Client: My target is an HTH gntR-type domain-containing protein from Actinomycetes: MGEIDLDGPEPLFEQVAAAITRRIAAGTYQVGRRIPAVRAIADEFGVSQSTAEAAVRLLRERGLTRATHGRGTFVIAKPEEPAADA

The starting nanobody, numbered sequentially along its chain, is: ELQLVESGGGLVQAGGSLTVSCAASGFTFSTGYTGWSRQAPGKERELVAAILPGGYLVYADTVKGRFTISRDNAKNTLYLQMNSLKPEDTAMYYCAAMLSPGGRNDPNYYTYWGQGTQVTVSG

The predicted pose of the binder on its target:
Amino acid sequence: MGEIDLDGPEPLFEQVAAAITRRIAAGTYQVGRRIPAVRAIADEFGVSQSTAEAAVRLLRERGLTRATHGRGTFVIAKPEEPAADA
Amino acid sequence: ELQLVESGGGLVQAGGSLTVSCAASGFTFSTGYTGWSRQAPGKERELVAAILPGGYLVYADTVKGRFTISRDNAKNTLYLQMNSLKPEDTAMYYCAAMLSPGGRNDPNYYTYWGQGTQVTVSG
Repeated sequence: MGEIDLDGPEPLFEQVAAAITRRIAAGTYQVGRRIPAVRAIADEFGVSQSTAEAAVRLLRERGLTRATHGRGTFVIAKPEEPAADA
Repeated sequence: ELQLVESGGGLVQAGGSLTVSCAASGFTFSTGYTGWSRQAPGKERELVAAILPGGYLVYADTVKGRFTISRDNAKNTLYLQMNSLKPEDTAMYYCAAMLSPGGRNDPNYYTYWGQGTQVTVSG
């Protein structure tokens, strides 16, 4: 709930993807480990399953996760913080 | 109209450096996902580097430590600095941006690609 701004301008699926990205960056989901399944993501964030599916697809296309056949979705990269401002 | 135009590709010797650029028109890089992918003949297109919302950076393992993605918002231009180039980096390099034109509950999005710029590493 607190990670999603239901009244904000950004699409919900992007907000869900951003929240999971922050968790990967913080080490909550470590490289080589699973993220929650789509249904668990939808339940946690209070979004539809198609919204959660789009978020998970987005994480894969952005190089953060890989779907495995029958084994779930695994983290494959930890995002890097940008360099500090000059 | 939305356009992404890559430039700066060319022939470079192994161990060398090259910077490719992507100029955008019809939208602004500063608000969303943008990144570089590459495709060698007979291979699938693969992500090379991306800037995510929130400013996070993602790199493919094969380029980590050698390539640097950056964005110049004033010029609306995305860059990829490629150092320590290897023959395996030879590919067509494509700029991409993602747009989500639907409403808040719409999970649809579109990825726009440039025409690509060829990088050839001889060596």

How does it sit?

Consultant: All structures and outcomes here come from prediction, so real binding may differ. The binder's Y33, L52 and P53 surround target R62, while CDR2 extends along target P79 and E80. CDR3 covers target F13, L58 and E61 and reaches the loop near the target's N-terminus.

Client: What happens with M to R at position 98 and N to D at position 108 of the binder?

Consultant: The variant comes out far behind in the prediction. In the starting CDR3, M98 rests on target L58 and N108 grazes target F13. Afterward there is no reliable pose. Charges may suit these hydrophobic neighbours poorly, though neither mutation is isolated.

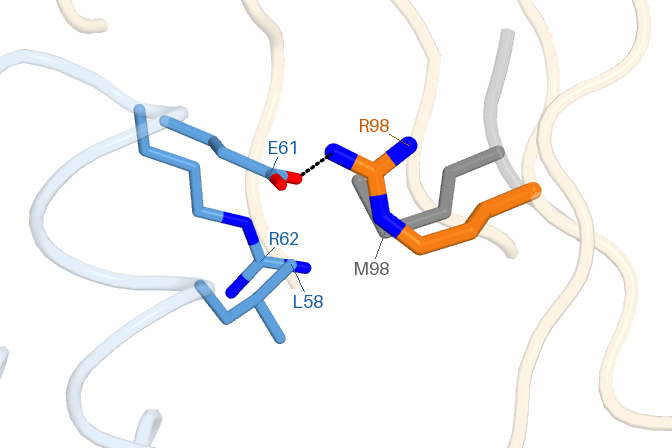
M to R at position 98 near target L58, E61 and R62, with the old side chain gray, the new orange and target residues blue. Only one of the repeated predictions is pictured each time, with dashes for its possible hydrogen bonds; the description keeps to bonds found in a majority of the models.

Client: And Y to M at position 56 with L to N at position 57?

Consultant: That pair is far inferior by the score. In CDR2, Y56 lies against target T21, R22, A25 and P79, and the L57 backbone hydrogen-bonds to that of target E80. The variant cannot be placed confidently, perhaps for want of the broad aromatic ring.

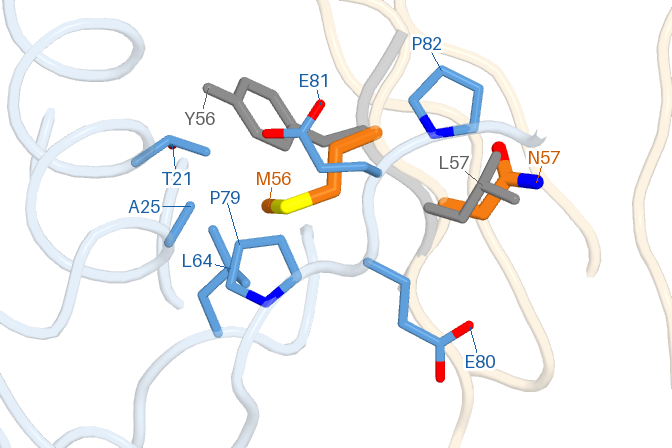
Y to M at position 56 and L to N at position 57, overlaid on the earlier pose near target T21, A25, P79 and E80.

Client: What about L to I at position 57, M to R at position 98 and P to F at position 107?

Consultant: They underperform badly in silico. The original residues touch target E80, L58 and S50 respectively, but without a dependable new pose, the cause remains open.

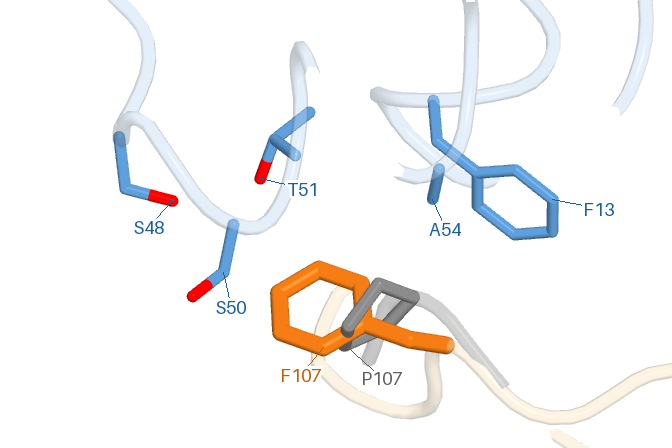
P to F at position 107, near target F13, S50 and A54.

Client: Y to R at position 56, V to E at position 58 and N to F at position 108?

Consultant: This falls far behind in the prediction, with its placement uncertain. Binder Y56 and V58 originally share target P79, and V58 also meets target G63 and L64. Charging that largely nonpolar patch may hurt, as might the added bulk at 108.

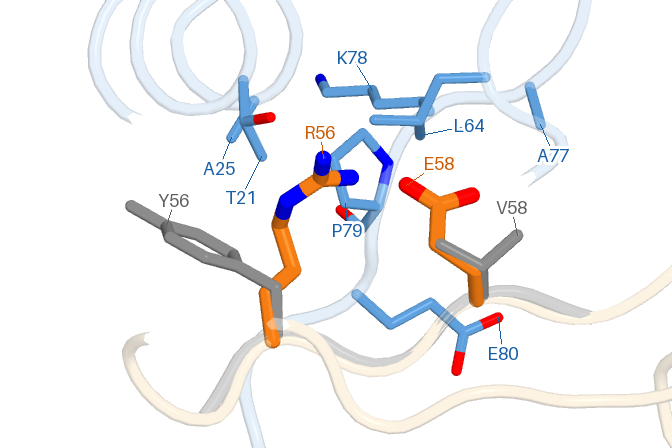
Y to R at position 56 and V to E at position 58, overlaid on the earlier pose near target T21, L64 and P79.

Client: How does L to N at position 57 fare with S to R at position 100?

Consultant: By the score, it is greatly inferior. The small S100 in CDR3 sits against target F13 and hydrogen-bonds to E14. Arginine could be too long there, but no trustworthy pose emerges, and N57 may contribute.

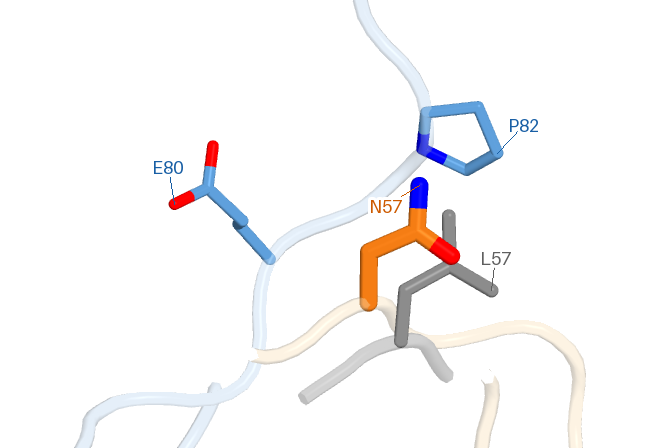
L to N at position 57, near target E80 and P82.

Client: And L to W at position 57 alone?

Consultant: It underperforms in silico. W57 keeps the backbone bond to target E80 and reaches P82, while binder Y109 gains packing against target R57. However, binder Y59 loses target E80, so the larger ring may disturb its surroundings.

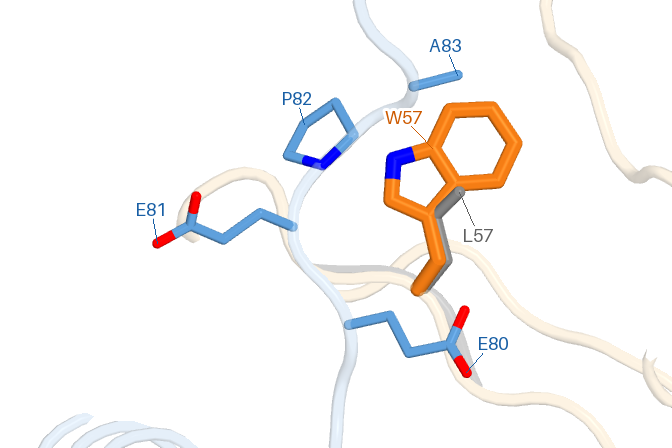
L to W at position 57, near target E80, E81 and P82.

Client: What does R to Y at position 104 do?

Consultant: It lands far behind in the prediction, leaving the start as the best design so far. R104 in CDR3 hydrogen-bonds to the backbones of target L6 and G8, and pairs backbone to backbone with L12. Tyrosine yields no convincing pose, plausibly because it lacks arginine's flexible reach and multiple hydrogen-bond donors.

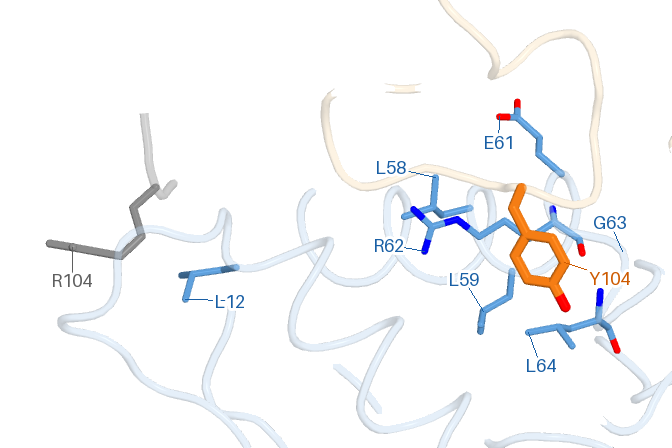
R to Y at position 104, overlaid on the earlier pose with target L12, L58 and R62.

Client: P to V at position 107?

Consultant: Valine comes out ahead in the prediction and is carried forward. Proline touches target S50, whereas V107 meets A54 and makes a backbone hydrogen bond to target R57. Removing proline's ring may let CDR3 settle differently: binder S100 gains packing on target E14, although M98 loses target L58 and V58 loses target L64.

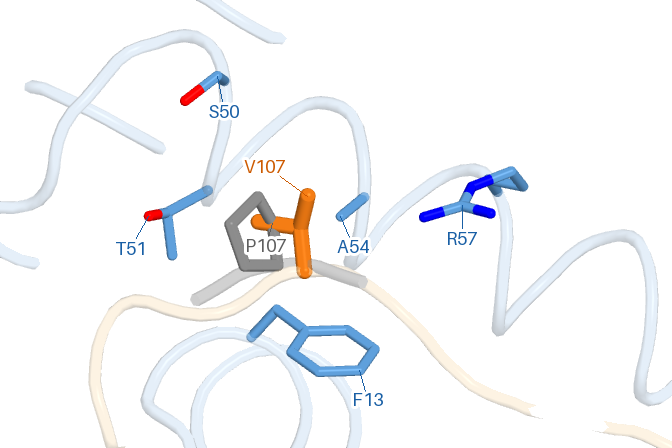
P to V at position 107, near target S50, A54 and R57.

Client: On that design, what about Y to W at position 33?

Consultant: The variant is inferior by the score. Either ring at this CDR1 position leans on target R62, so the contacts do not explain the drop.

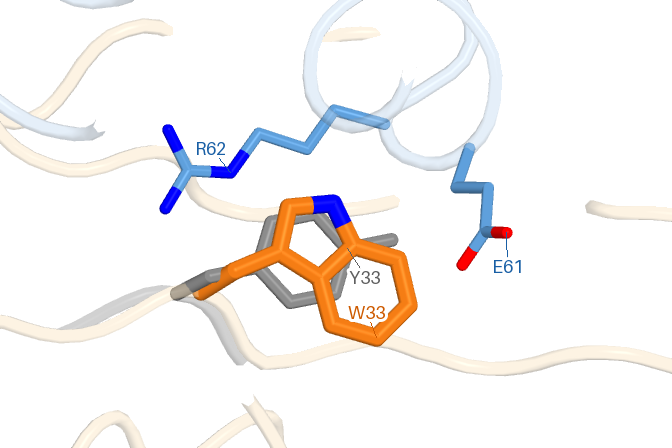
Y to W at position 33, near target E61 and R62.

Client: Y to D at position 33 with V to F at position 58?

Consultant: Together they underperform severely in silico. Y33 lies on target R62 and V58 on target P79, and their replacements leave the pose unresolved. Losing one ring or accommodating the other could be responsible.

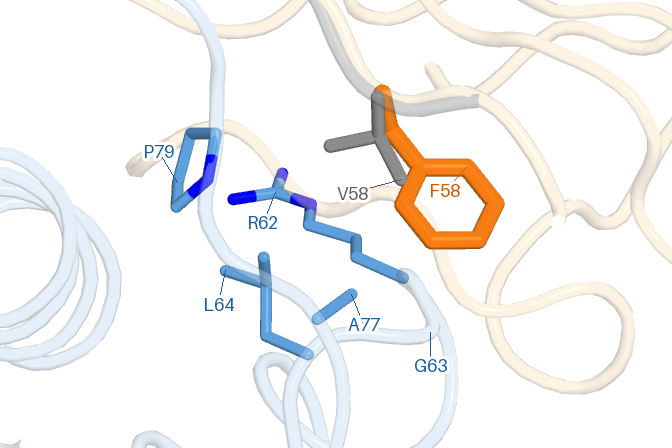
V to F at position 58, overlaid on the earlier pose near target G63, L64 and P79.

Client: And Y to W at position 33 with M to I at position 98?

Consultant: This pair outperforms the best design so far in silico, and both mutations stay. W33 adds a hydrogen bond to the backbone of target R62, while I98 keeps methionine's contacts with E61 and R62. Binder T111 gains a hydrogen bond to target E61. Since W33 alone falls behind, I98 makes the difference in this pairing, perhaps because its compact, branched shape lets the indole settle.

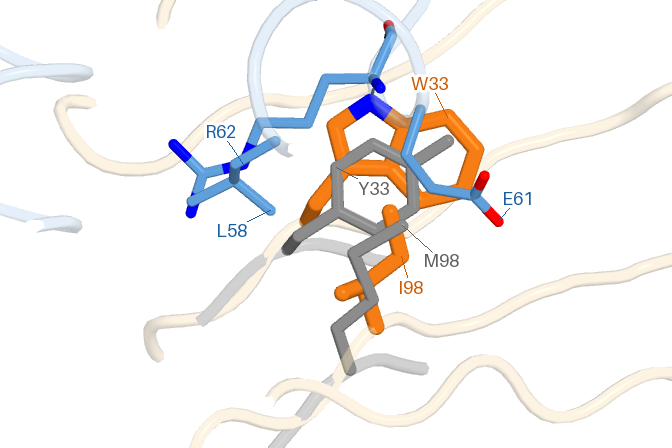
M to I at position 98 and Y to W at position 33, near target L58, E61 and R62.

Client: What about W to D at position 33 and G to I at position 55?

Consultant: They come out behind in the prediction. D33 forms a salt bridge with target R62, and I55 in CDR2 reaches target E81. But the ring's packing and backbone bond disappear, and binder I98 loses R62. Charge pairing may be a poor substitute for covering that arginine.

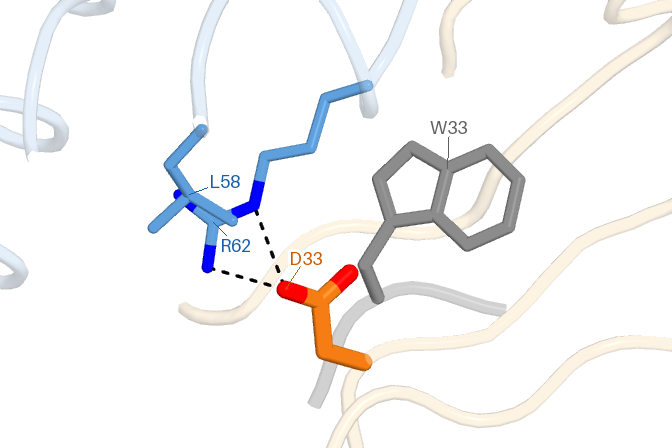
W to D at position 33, near target L58 and R62.

Client: L to G at position 52 and I to V at position 98?

Consultant: The result is much inferior by the score. L52 covers target L64, and I98 touches target E61 and R62. Both mutations remove hydrophobic bulk and might leave gaps, though no credible pose confirms this.

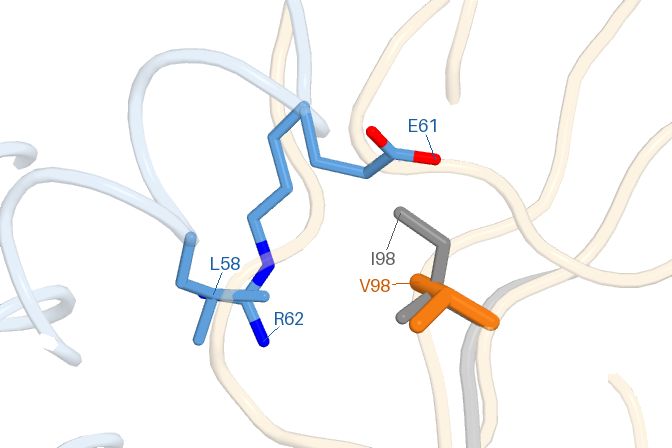
I to V at position 98, overlaid on the earlier pose near target L58, E61 and R62.

Client: How about W to M at position 33 and S to N at position 100?

Consultant: That variant underperforms by a wide margin in silico. N100 still touches target F13 and hydrogen-bonds to E14. M33 meets target R62 without bonding to its backbone, and binder I98 loses R62, so a looser fit there may contribute.

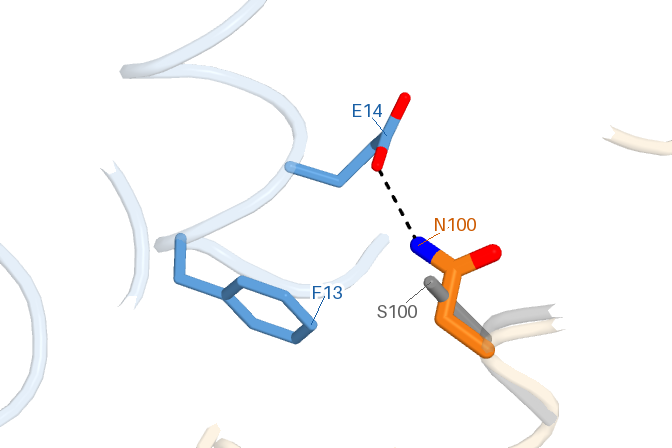
S to N at position 100, near target F13 and E14.

Client: W to E at position 33, L to Y at position 52 and Y to L at position 56?

Consultant: The prediction puts this far behind. Y52 hydrogen-bonds to the backbone of target R62, and L56 retains tyrosine's neighbours. E33 makes a salt bridge with R62 but also approaches target E14, where repulsion may offset the gains.

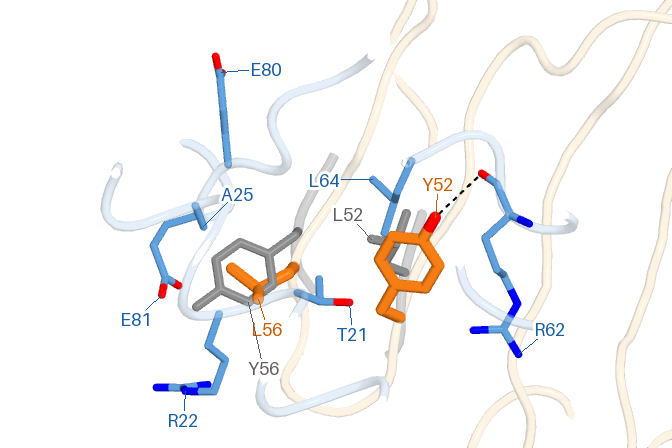
Y to L at position 56 and L to Y at position 52, near target T21, A25, R62 and L64.

Client: And G to N at position 55?

Consultant: It comes out about level in the prediction, so glycine stays. Asparagine rests against target P82, which glycine only brushes, but this contact seems to add little.

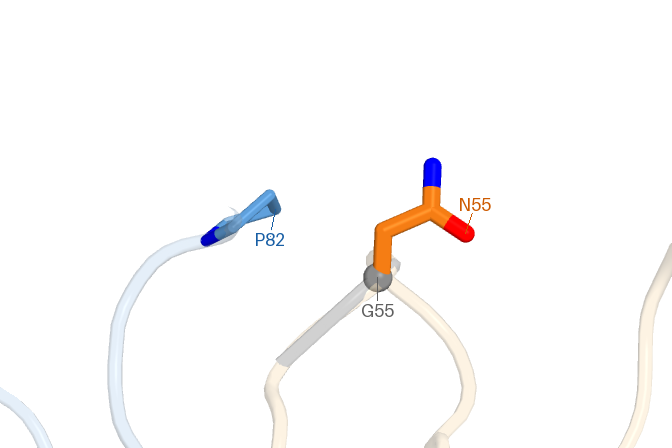
G to N at position 55, beside target P82.

Client: What of F to L at position 29, D to S at position 106 and Y to F at position 109?

Consultant: This variant is superior by the score and becomes the best design so far. Position 29 has no stable target contact, and 106 still only skims target P11 and F13. F109 keeps tyrosine's contacts with target F13, R57, L58 and E61, suggesting the hydroxyl is dispensable. Binder V107 gains target S50 while L57 loses target P82, but the contacts single out no mutation for credit.

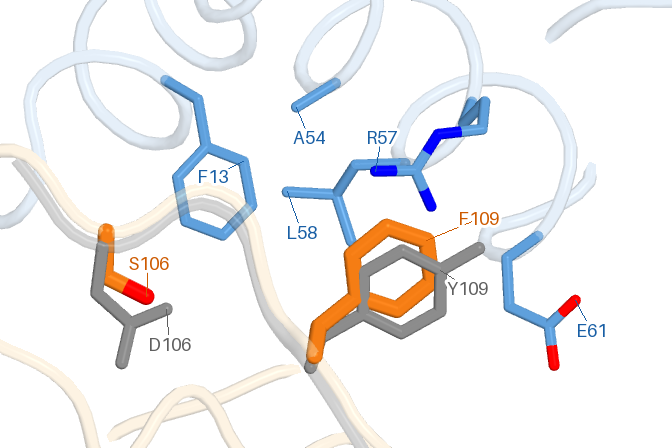
Y to F at position 109 and D to S at position 106, near target F13, R57, L58 and E61.

Client: I to W at position 98?

Consultant: Tryptophan underperforms heavily in silico and is not kept. It touches target L58, E61 and R62, as isoleucine does. However, binder W33 loses its hydrogen bond to R62 and P53 loses contact with it, which suggests crowding.

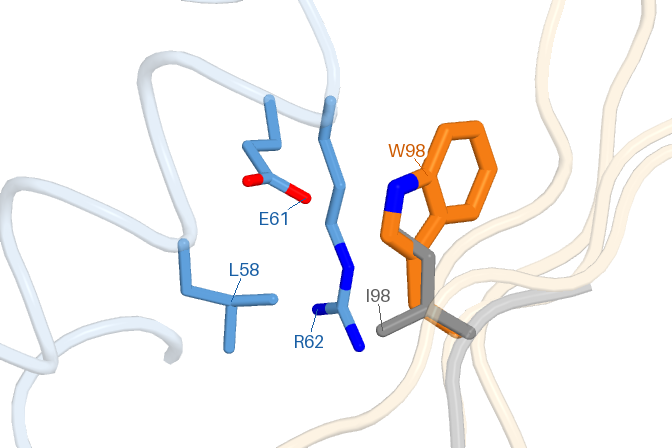
I to W at position 98, near target L58, E61 and R62.

Client: Which design is best overall?

Consultant: The one carrying L29, W33, I98, S106, V107 and F109, which comes out far ahead of the start with a confidently predicted interface: ELQLVESGGGLVQAGGSLTVSCAASGFTLSTGWTGWSRQAPGKERELVAAILPGGYLVYADTVKGRFTISRDNAKNTLYLQMNSLKPEDTAMYYCAAILSPGGRNSVNFYTYWGQGTQVTVSG

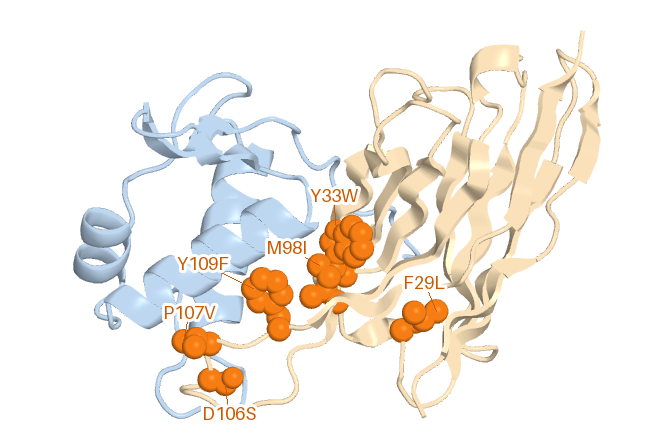
The whole final complex, with the target pale blue, the binder pale orange and side chains differing from the start as orange spheres.

Client: What does this target want from a binder?

Consultant: The predictions favor enclosing target R62 with binder W33, P53 and a medium-sized hydrophobic I98, with tryptophan coming out ahead only alongside that isoleucine. Elsewhere in CDR3, they favor a small polar S100 at target E14, R104 along the N-terminal loop, V107 at target A54, and an aromatic 109 over target F13 and L58. In CDR2, they favor keeping L52, Y56 and V58 on the patch around target L64 and P79, with L57 backbone-bonded to target E80.

They argue against tryptophan at 57 or 98 and tyrosine at 104. Acidic residues at 33, arginine at 98 and charges at 56 or 58 also look unfavorable, although that evidence comes only from combined mutations.